Q: What is the target, and where does the binder sit?

A: It is an SGNH/GDSL hydrolase family protein from Alphaproteobacteria. A 63-residue minibinder starts with two helices against the target's last helix and the tail that follows. All structures and binding effects here are model predictions, and experiments might show something different.

Q: Here is the target: MARILVYGDSNSWGYEPVKGTRFPTGTRWPTVMHAQLGSDWELIEEAMNGRTTAFEDPIEPFRNGATYLPPCLLSQNPIDVVIIALGVNDLKRRFSLSAYDIASGAGRLAGLVRTYATDPSGLPPHVILVAPAPLSRLSHLSDMFAGGTETSLDLKEKFEDKARELNVSCIAMGDSISYSDLDGIHLDAEGHQIWGQRMAVFVRSVMTQKMPPAIG

And here is the starting binder: SKMTREEKIEAVLDEIDTLRKQIIAIYNGAGRSLSNMTKEDKKRYTELYKAWFKAVDELAELQ

This is the structural model for those sequences.
């Protein structure tokens, strides 16, 4: 049985755009992905609204992804795959971060996975970085994310660069889905279905490379 | 009728999953050592691995 950890923010938690209620099992994308992967997989959900990659939030406490990830990994071991689905909250104006710095934060989390997590064989889990999609229409979130839309356009490239540097997998959410125009940063129910299905295919593709030795 | 790109990807992933399980079963049955395999196991393992490489290449072309 393979164990897959989703380490994410409000989109992985299942925050319904505007309402803020949690989409149920079967709707939020990690559970959609798990249903497609099947019962040979165990899903570990570790998502939290407002979580950043590696940056302290002076207004909303306990949002620094780098602070919680090590104890999370130690608690959840052994782990076969870790999905790092963070970076949207790093776009908030109060952090004043470039796309390069946000990708560097995601890269730091990949490093923490290698340090603190092991698969059943004692080797590091496979790491997948998820580059956030470009922001959609922000409406009531415009002040909080001022300048964030422009920065978000560069996240795919910078996350791909970082993943290549670290030799980890990367998938860009914006190649598959956009955030709802209701608030510009959260997937709606349809977006969750599409994204969960896409992630299941990607995880299976990544796992093709875990093979015993070939003869010769 | 003609399969979509997504349908082709799913079919290739299913084939890869089947081949991978068969390869792992032979390897585990030999105590996780290539030198413990019988001549028949080595032949079957090689054939399965060749098919797996071909399927992985096909997946890469589709993605």
């Amino acid at each position: 049985m393979a164990r897959i950890l989703v380490y994410g923010d409000s989109n992985s938690w299942g925050y319904e755009p505007v309402k803020g209620t949690r989409f149920p099992t079967g709707t939020r994308w990690p559970t959609v992905m798990h249903a497609q992967l099947g019962s040979d997989w165990e899903l570990i959900e570790e998502a939290m609204n407002g979580r950043t990659t590696a940056f302290e939030d002076p207004i909303e406490p306990f949002r620094n992804g780098a602070t919680y990830l090590p104890p999370c990994l130690l608690s959840q071991n052994p782990i076969d795959v870790v999905i790092i689905a963070l970076g949207v909250n790093d776009l908030k104006r109060r952090f004043s971060l470039s796309a390069y710095d946000i990708a560097s934060g995601a890269g730091r989390l990949a490093g923490l996975v290698r340090t603190y997590a092991t698969d059943p064989s004692g080797l590091p889990p496979h790491v997948i970085l998820v580059a956030p999609a470009p922001l959609s229409r922000l409406s009531h979130l415009s002040d909080m994310f001022a300048g964030g839309t422009e920065t978000s356009l560069d996240l795919k490239e910078k996350f791909e660069d970082k993943a290549r540097e670290l030799n980890v997998s990367c998938i860009a959410m914006g190649d598959s889905i956009s955030y709802s125009d209701l608030d510009g940063i959260h997937l709606d129910a349809e977006g969750h279905q599409i994204w969960g299905q896409r992630m299941a295919v990607f995880v299976r593709s990544v796992m093709t490379q875990k093979m015993p030795p070939a003869i010769g | 009728s003609k399969m979509t790109r997504e349908e082709k990807i799913e079919a290739v992933l299913d084939e890869i999953d089947t081949l991978r399980k068969q390869i792992i079963a032979i390897y585990n049955g030999a105590g996780r050592s290539l030198s413990n395999m019988t001549k028949e196991d080595k032949k079957r393992y090689t054939e399965l691995y060749k098919a797996w490489f071909k399927a992985v290449d096909e997946l890469a072309e589709l993605q």

What holds them together?

A: Binder E10, D14 and D17 form salt bridges with target R204. Binder R20, Y45 and Y49 hydrogen-bond to the tail's backbone, while nonpolar and aromatic side chains surround target M211 through I215. Residue numbers above 63 always belong to the target.

Q: The first step is Y27W. Is binding up, down or flat?

A: Flat, by prediction, so the starting design stays. On binder helix 1, tryptophan lies against target P212 and P213 as tyrosine does. Either ring seems to suit these prolines.

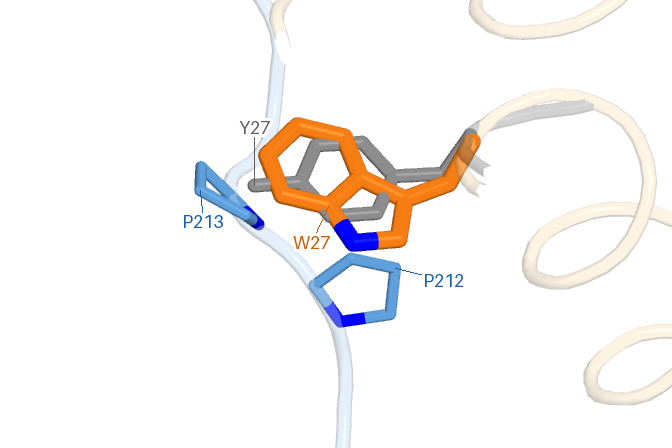
Y27W near target P212 and P213, with the old binder laid onto the new pose, the old side chain gray, the new one orange and target residues blue. Only one of the repeated predictions is pictured each time, with dashes for its possible hydrogen bonds; the description keeps to bonds found in a majority of the models.

Q: For L13F, what is the direction of any change?

A: Downward: predicted binding deteriorates sharply. This helix 1 position still touches target R204, but binder D17 loses its salt bridge there. The bulkier ring may disturb the arginine's placement.

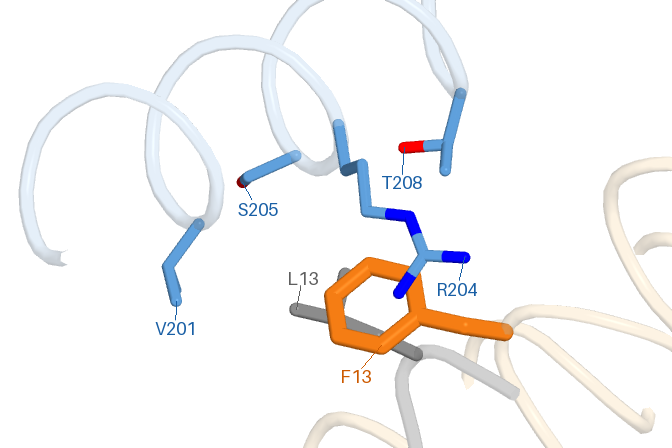
L13F beside target V201, R204, S205 and T208.

Q: What do L13F, I23K and W52Y together do to affinity?

A: They lower predicted affinity greatly, and the binder has no reliable placement. L13F is already costly alone. Adding a charge where I23 meets target M211 and P212, and shrinking the helix 2 ring beside M211, may compound that.

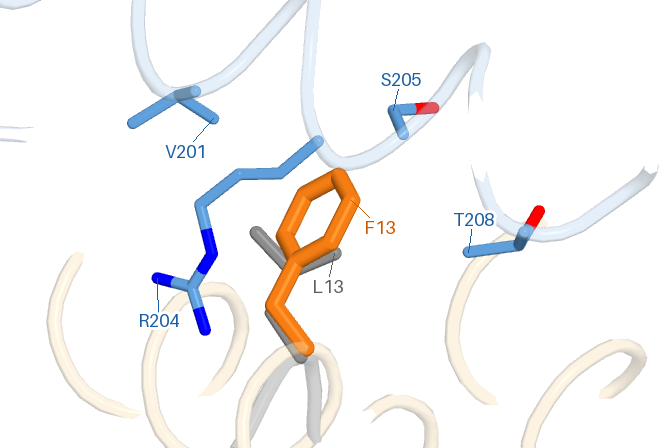
L13F laid onto the earlier pose, near target R204 and T208.

Q: Which way does binding move with L13F, Y49F and W52L?

A: Steeply downward in the prediction, with no trustworthy pose. Y49F removes the hydroxyl that can bond to target P212's backbone, and W52L takes a ring away from M211. With L13F present, their own costs are unclear.

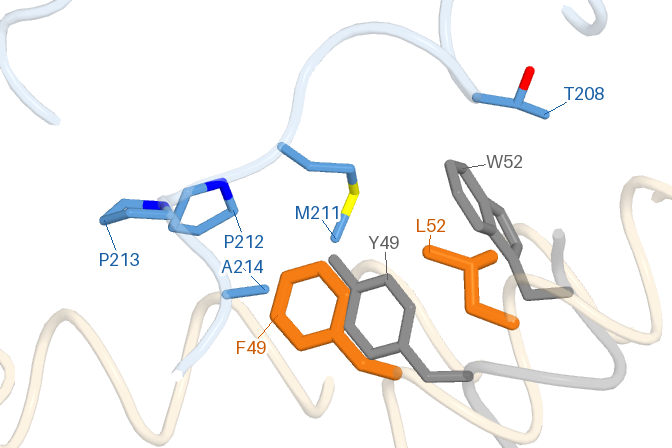
Y49F and W52L around target T208 and M211 through A214.

Q: Is the binder worse after E10M, I16S and R20D than the best design so far?

A: Yes, it is predicted to bind far worse, and its position is uncertain. The original helix 1 residues pair with target R204, cover T208 and bond to K210's backbone, respectively. Losing a charge, trimming a nonpolar side chain and reversing another charge could each contribute.

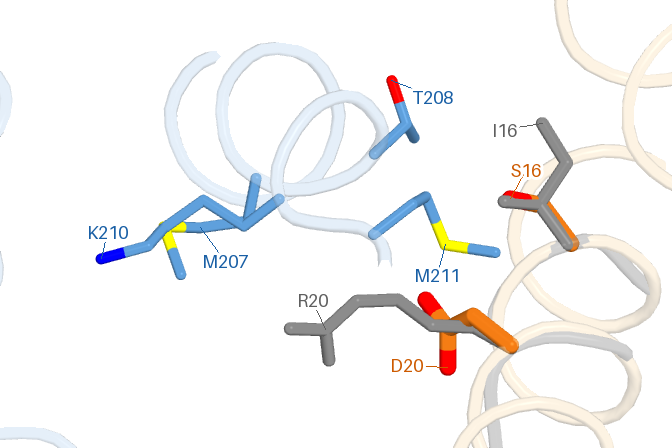
R20D and I16S laid onto the earlier pose, near target M207, T208, K210 and M211.

Q: Does combining D17W, K42V and W52L reduce binding?

A: Yes, predicted binding falls a long way, leaving no dependable complex to inspect. D17W gives up a salt bridge to target R204, while the other substitutions shorten side chains that reach I215 and M211. The blame cannot be divided.

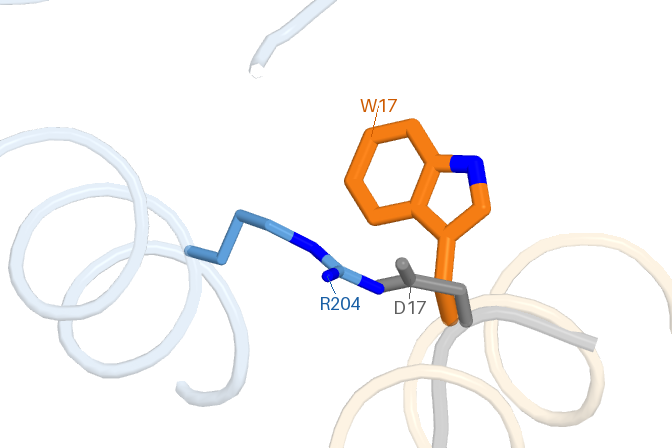
D17W laid onto the earlier pose, beside target R204.

Q: Up, down or flat after D17E, Y27W and R32Q?

A: Up, by prediction, and all three carry forward in the best design so far. Binder loop residue 32, previously without a lasting contact, now hydrogen-bonds to the backbone of target P120 and S121. W27 keeps its proline contacts, touches L123 and bonds to S121's backbone, and binder N28 also bonds to S121. E17 loses the R204 bridge. Gripping this target loop along with the tail plausibly explains the gain, though Y27W alone does not deliver it.

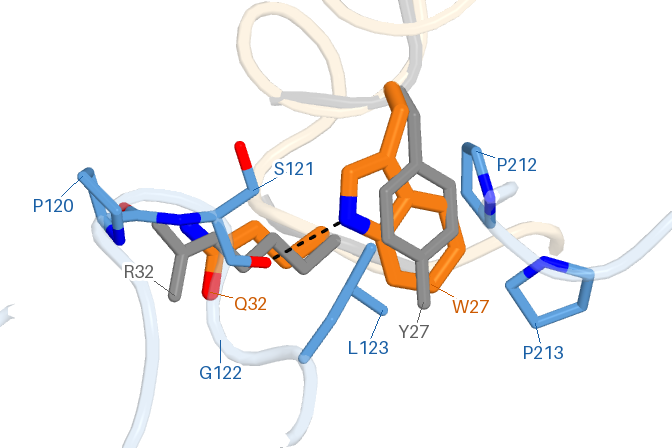
Y27W and R32Q near target P120 through L123, P212 and P213, with the old binder laid onto the new pose.

Q: For E10K, is there a change in either direction?

A: No real change is predicted, so E10 stays. Lysine gives up the salt bridge to target R204 and finds no steady partner, suggesting that this bridge is dispensable here.

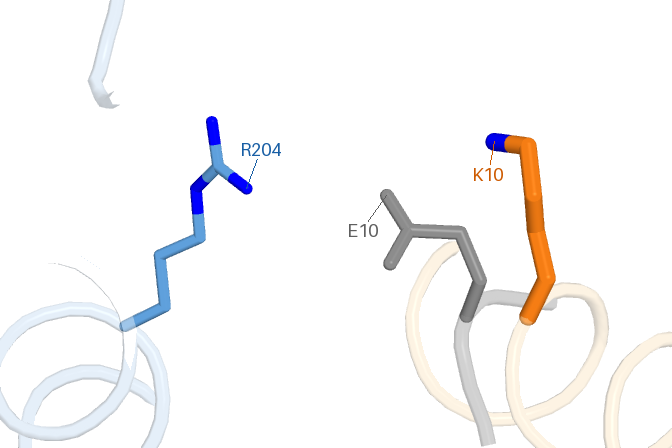
E10K near target R204.

Q: What do D14E, I24Y and W27Y do to affinity?

A: They lower modelled affinity greatly, and the binder shifts. Position 14 loses a marginal touch on target R204, and Y24 adds M211 to its P212 contact. Y27 keeps the prolines but lets go of S121 and L123, while binder R20 loses its backbone bonds to M207 and K210. Those losses may explain the drop, but this step isolates no substitution.

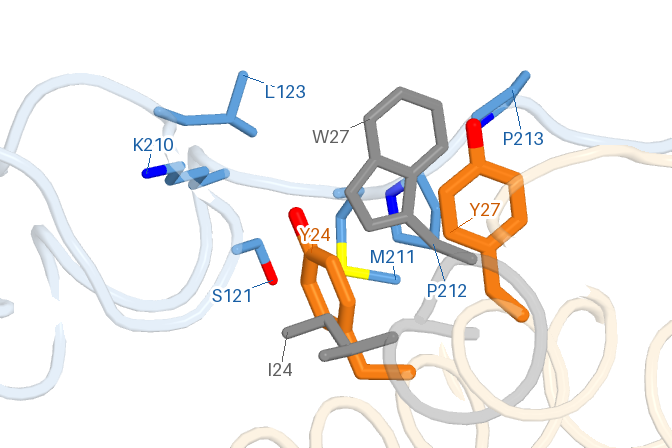
W27Y and I24Y among target S121, L123 and K210 through P213.

Q: Where does binding move with W52F?

A: Downward, in the prediction. In the best design so far, W52 rests on target M211 and hydrogen-bonds to T208's backbone. Phenylalanine touches both but lacks the ring NH to donate that bond, a loss that new contacts elsewhere apparently cannot repay.

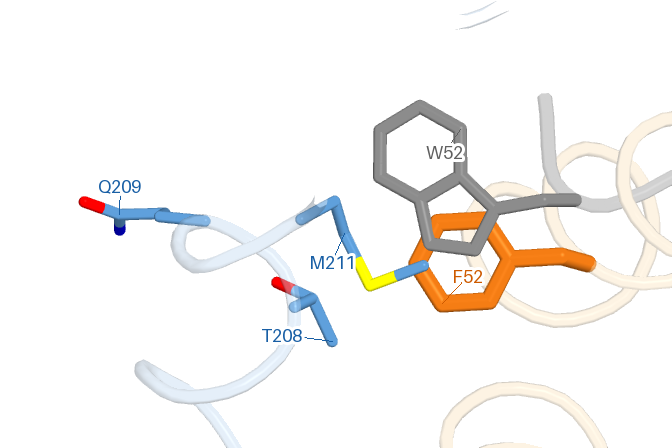
W52F beside target T208, Q209 and M211.

Q: Is the N28L variant a worse binder than the best design so far?

A: Yes, it is expected to bind far worse. Leucine on helix 1 still touches target S121 but cannot make asparagine's hydrogen bond. The bonds from binder W27 to S121 and R20 to M207 also vanish, so N28 may support a wider polar network.

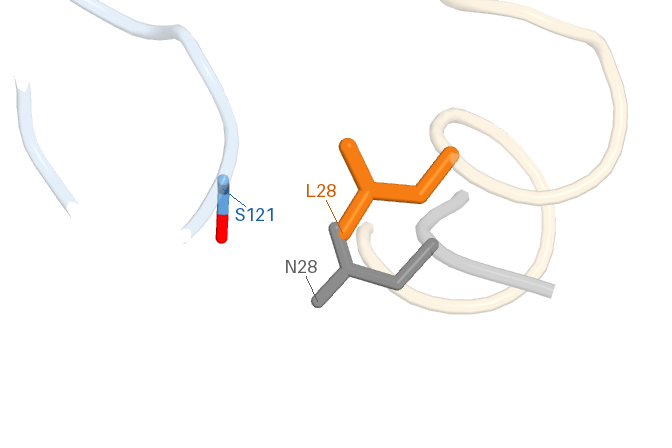
N28L beside target S121.

Q: Do L13D, I24M and N28Y reduce binding?

A: Yes, computed binding falls. M24 keeps the contact with target P212, but D13 loses a light touch on R204 and T208, and Y28 leaves S121. The binder shifts and meets target R164 and N167. Losing N28 again may contribute, though the effects are entangled.

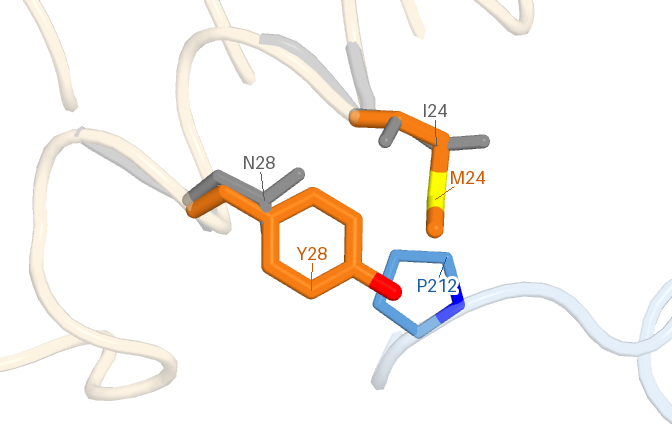
I24M and N28Y with target P212, the old binder laid onto the new pose.

Q: Is binding up, down or flat with K8Q, G31D and E47Q?

A: Down, by prediction. These positions lie in the binder's first helix, loop and second helix, respectively. None steadily touches the target before or after, so the contacts do not explain the decline.

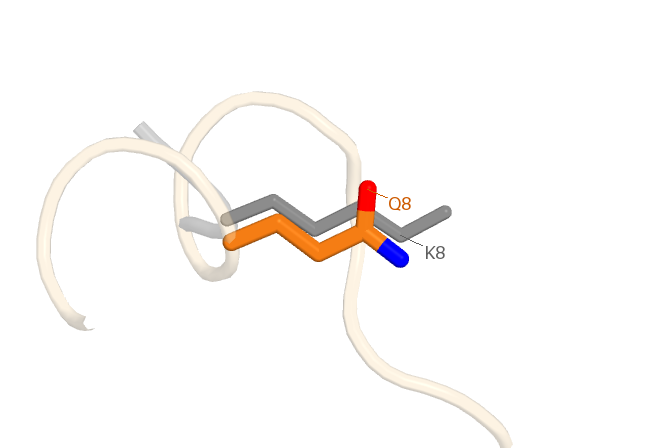
K8Q, with no target residue close enough to be drawn.

Q: For Y45S, which direction does any change take?

A: Downward: predicted binding deteriorates severely, with no credible pose. On helix 2, Y45 bonds to target P213's backbone and leans on I215. Serine also has a hydroxyl, but is probably too short for either job.

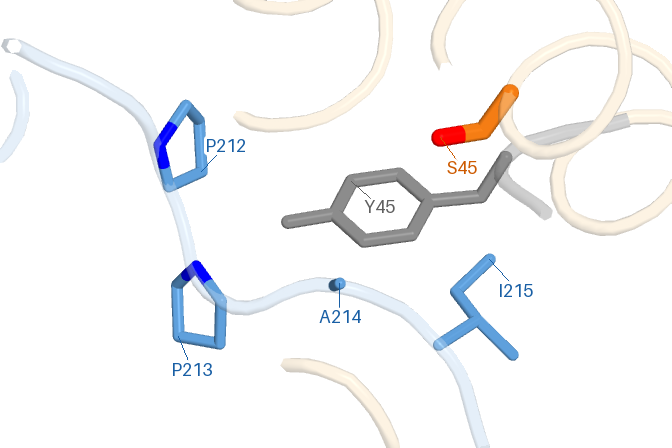
Y45S near target P212 through I215.

Q: What happens to affinity with E10P, L13T and I24V?

A: Predicted affinity drops greatly, and the binder cannot be placed with confidence. Since E10K is tolerated, proline's disruption of helix 1 is a likelier cause than the lost salt bridge. The smaller T13 and V24 may also loosen the fit at target R204 and P212.

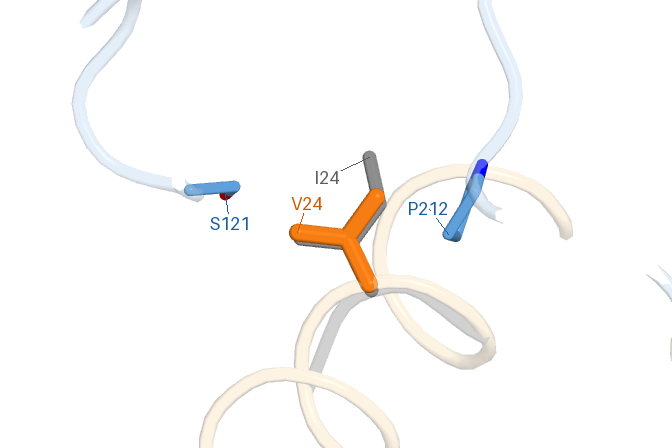
I24V laid onto the earlier pose, near target S121 and P212.

Q: Which way does binding move with Y49V?

A: Far downward in the model, with no convincing bound arrangement. From helix 2, Y49 spans target M211, P213 and A214 and bonds to P212's backbone. Valine has neither the reach nor the hydroxyl, which probably accounts for the loss.

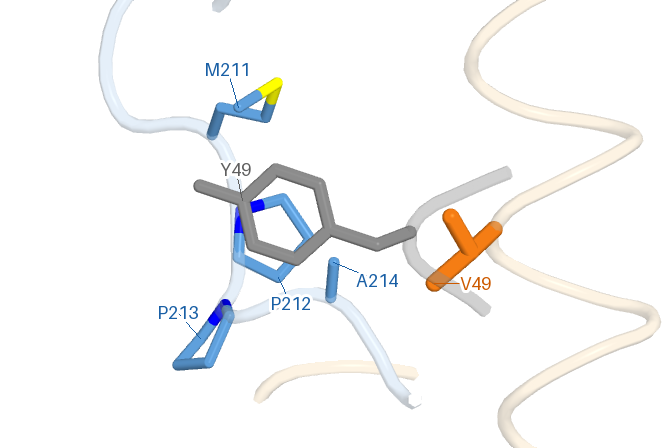
Y49V near target M211 through A214.

Q: Is the binder worse with I24Y alone than the best design so far?

A: No, it is predicted to bind better, and the substitution is kept. Isoleucine meets only target P212, whereas tyrosine also reaches S121, L123 and M211 and hydrogen-bonds to K210's backbone. It seems to bridge the target's loop and tail. Its earlier poor showing therefore probably reflects the accompanying D14E, W27Y or both.

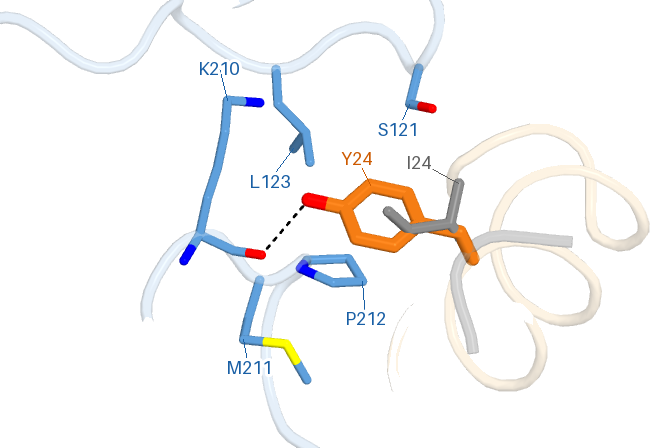
I24Y among target S121, L123, K210, M211 and P212.

Q: Which design is best overall?

A: The one carrying D17E, I24Y, Y27W and R32Q. It is predicted to bind far better than the start, with a confidently modelled interface.

Its sequence is: SKMTREEKIEAVLDEIETLRKQIYAIWNGAGQSLSNMTKEDKKRYTELYKAWFKAVDELAELQ

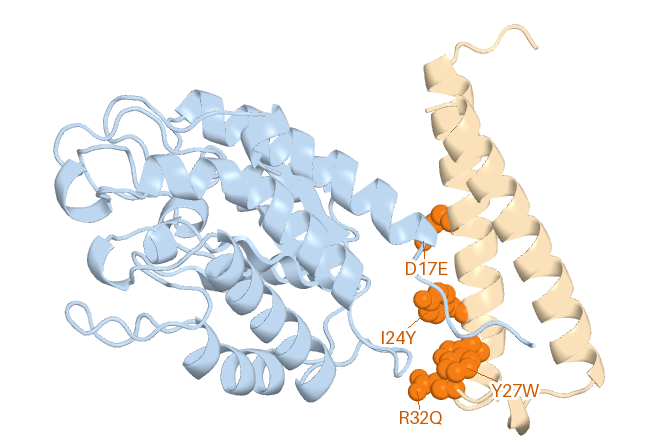
The final complex, with the target pale blue, the binder pale orange and the side chains changed by D17E, I24Y, Y27W and R32Q as orange spheres.

Q: What does this target want from a binder?

A: The predictions favor aromatic side chains that both cover the target's methionine and proline tail and hydrogen-bond to exposed backbone: tyrosine at binder positions 24, 45 and 49, and tryptophan at 27 and 52. They also favor amides at 28 and 32 against the target's P120 and S121, although W27 and Q32 show a benefit only within a group of substitutions. Binder R20 adds backbone bonds, flanked by nonpolar I16 and I23, but none of these is varied alone.

Near target R204, the predictions prefer leucine to phenylalanine at binder position 13, while E10's salt bridge appears optional. They argue against shrinking Y45 or Y49, and against removing the hydrogen-bonding groups of N28 or W52.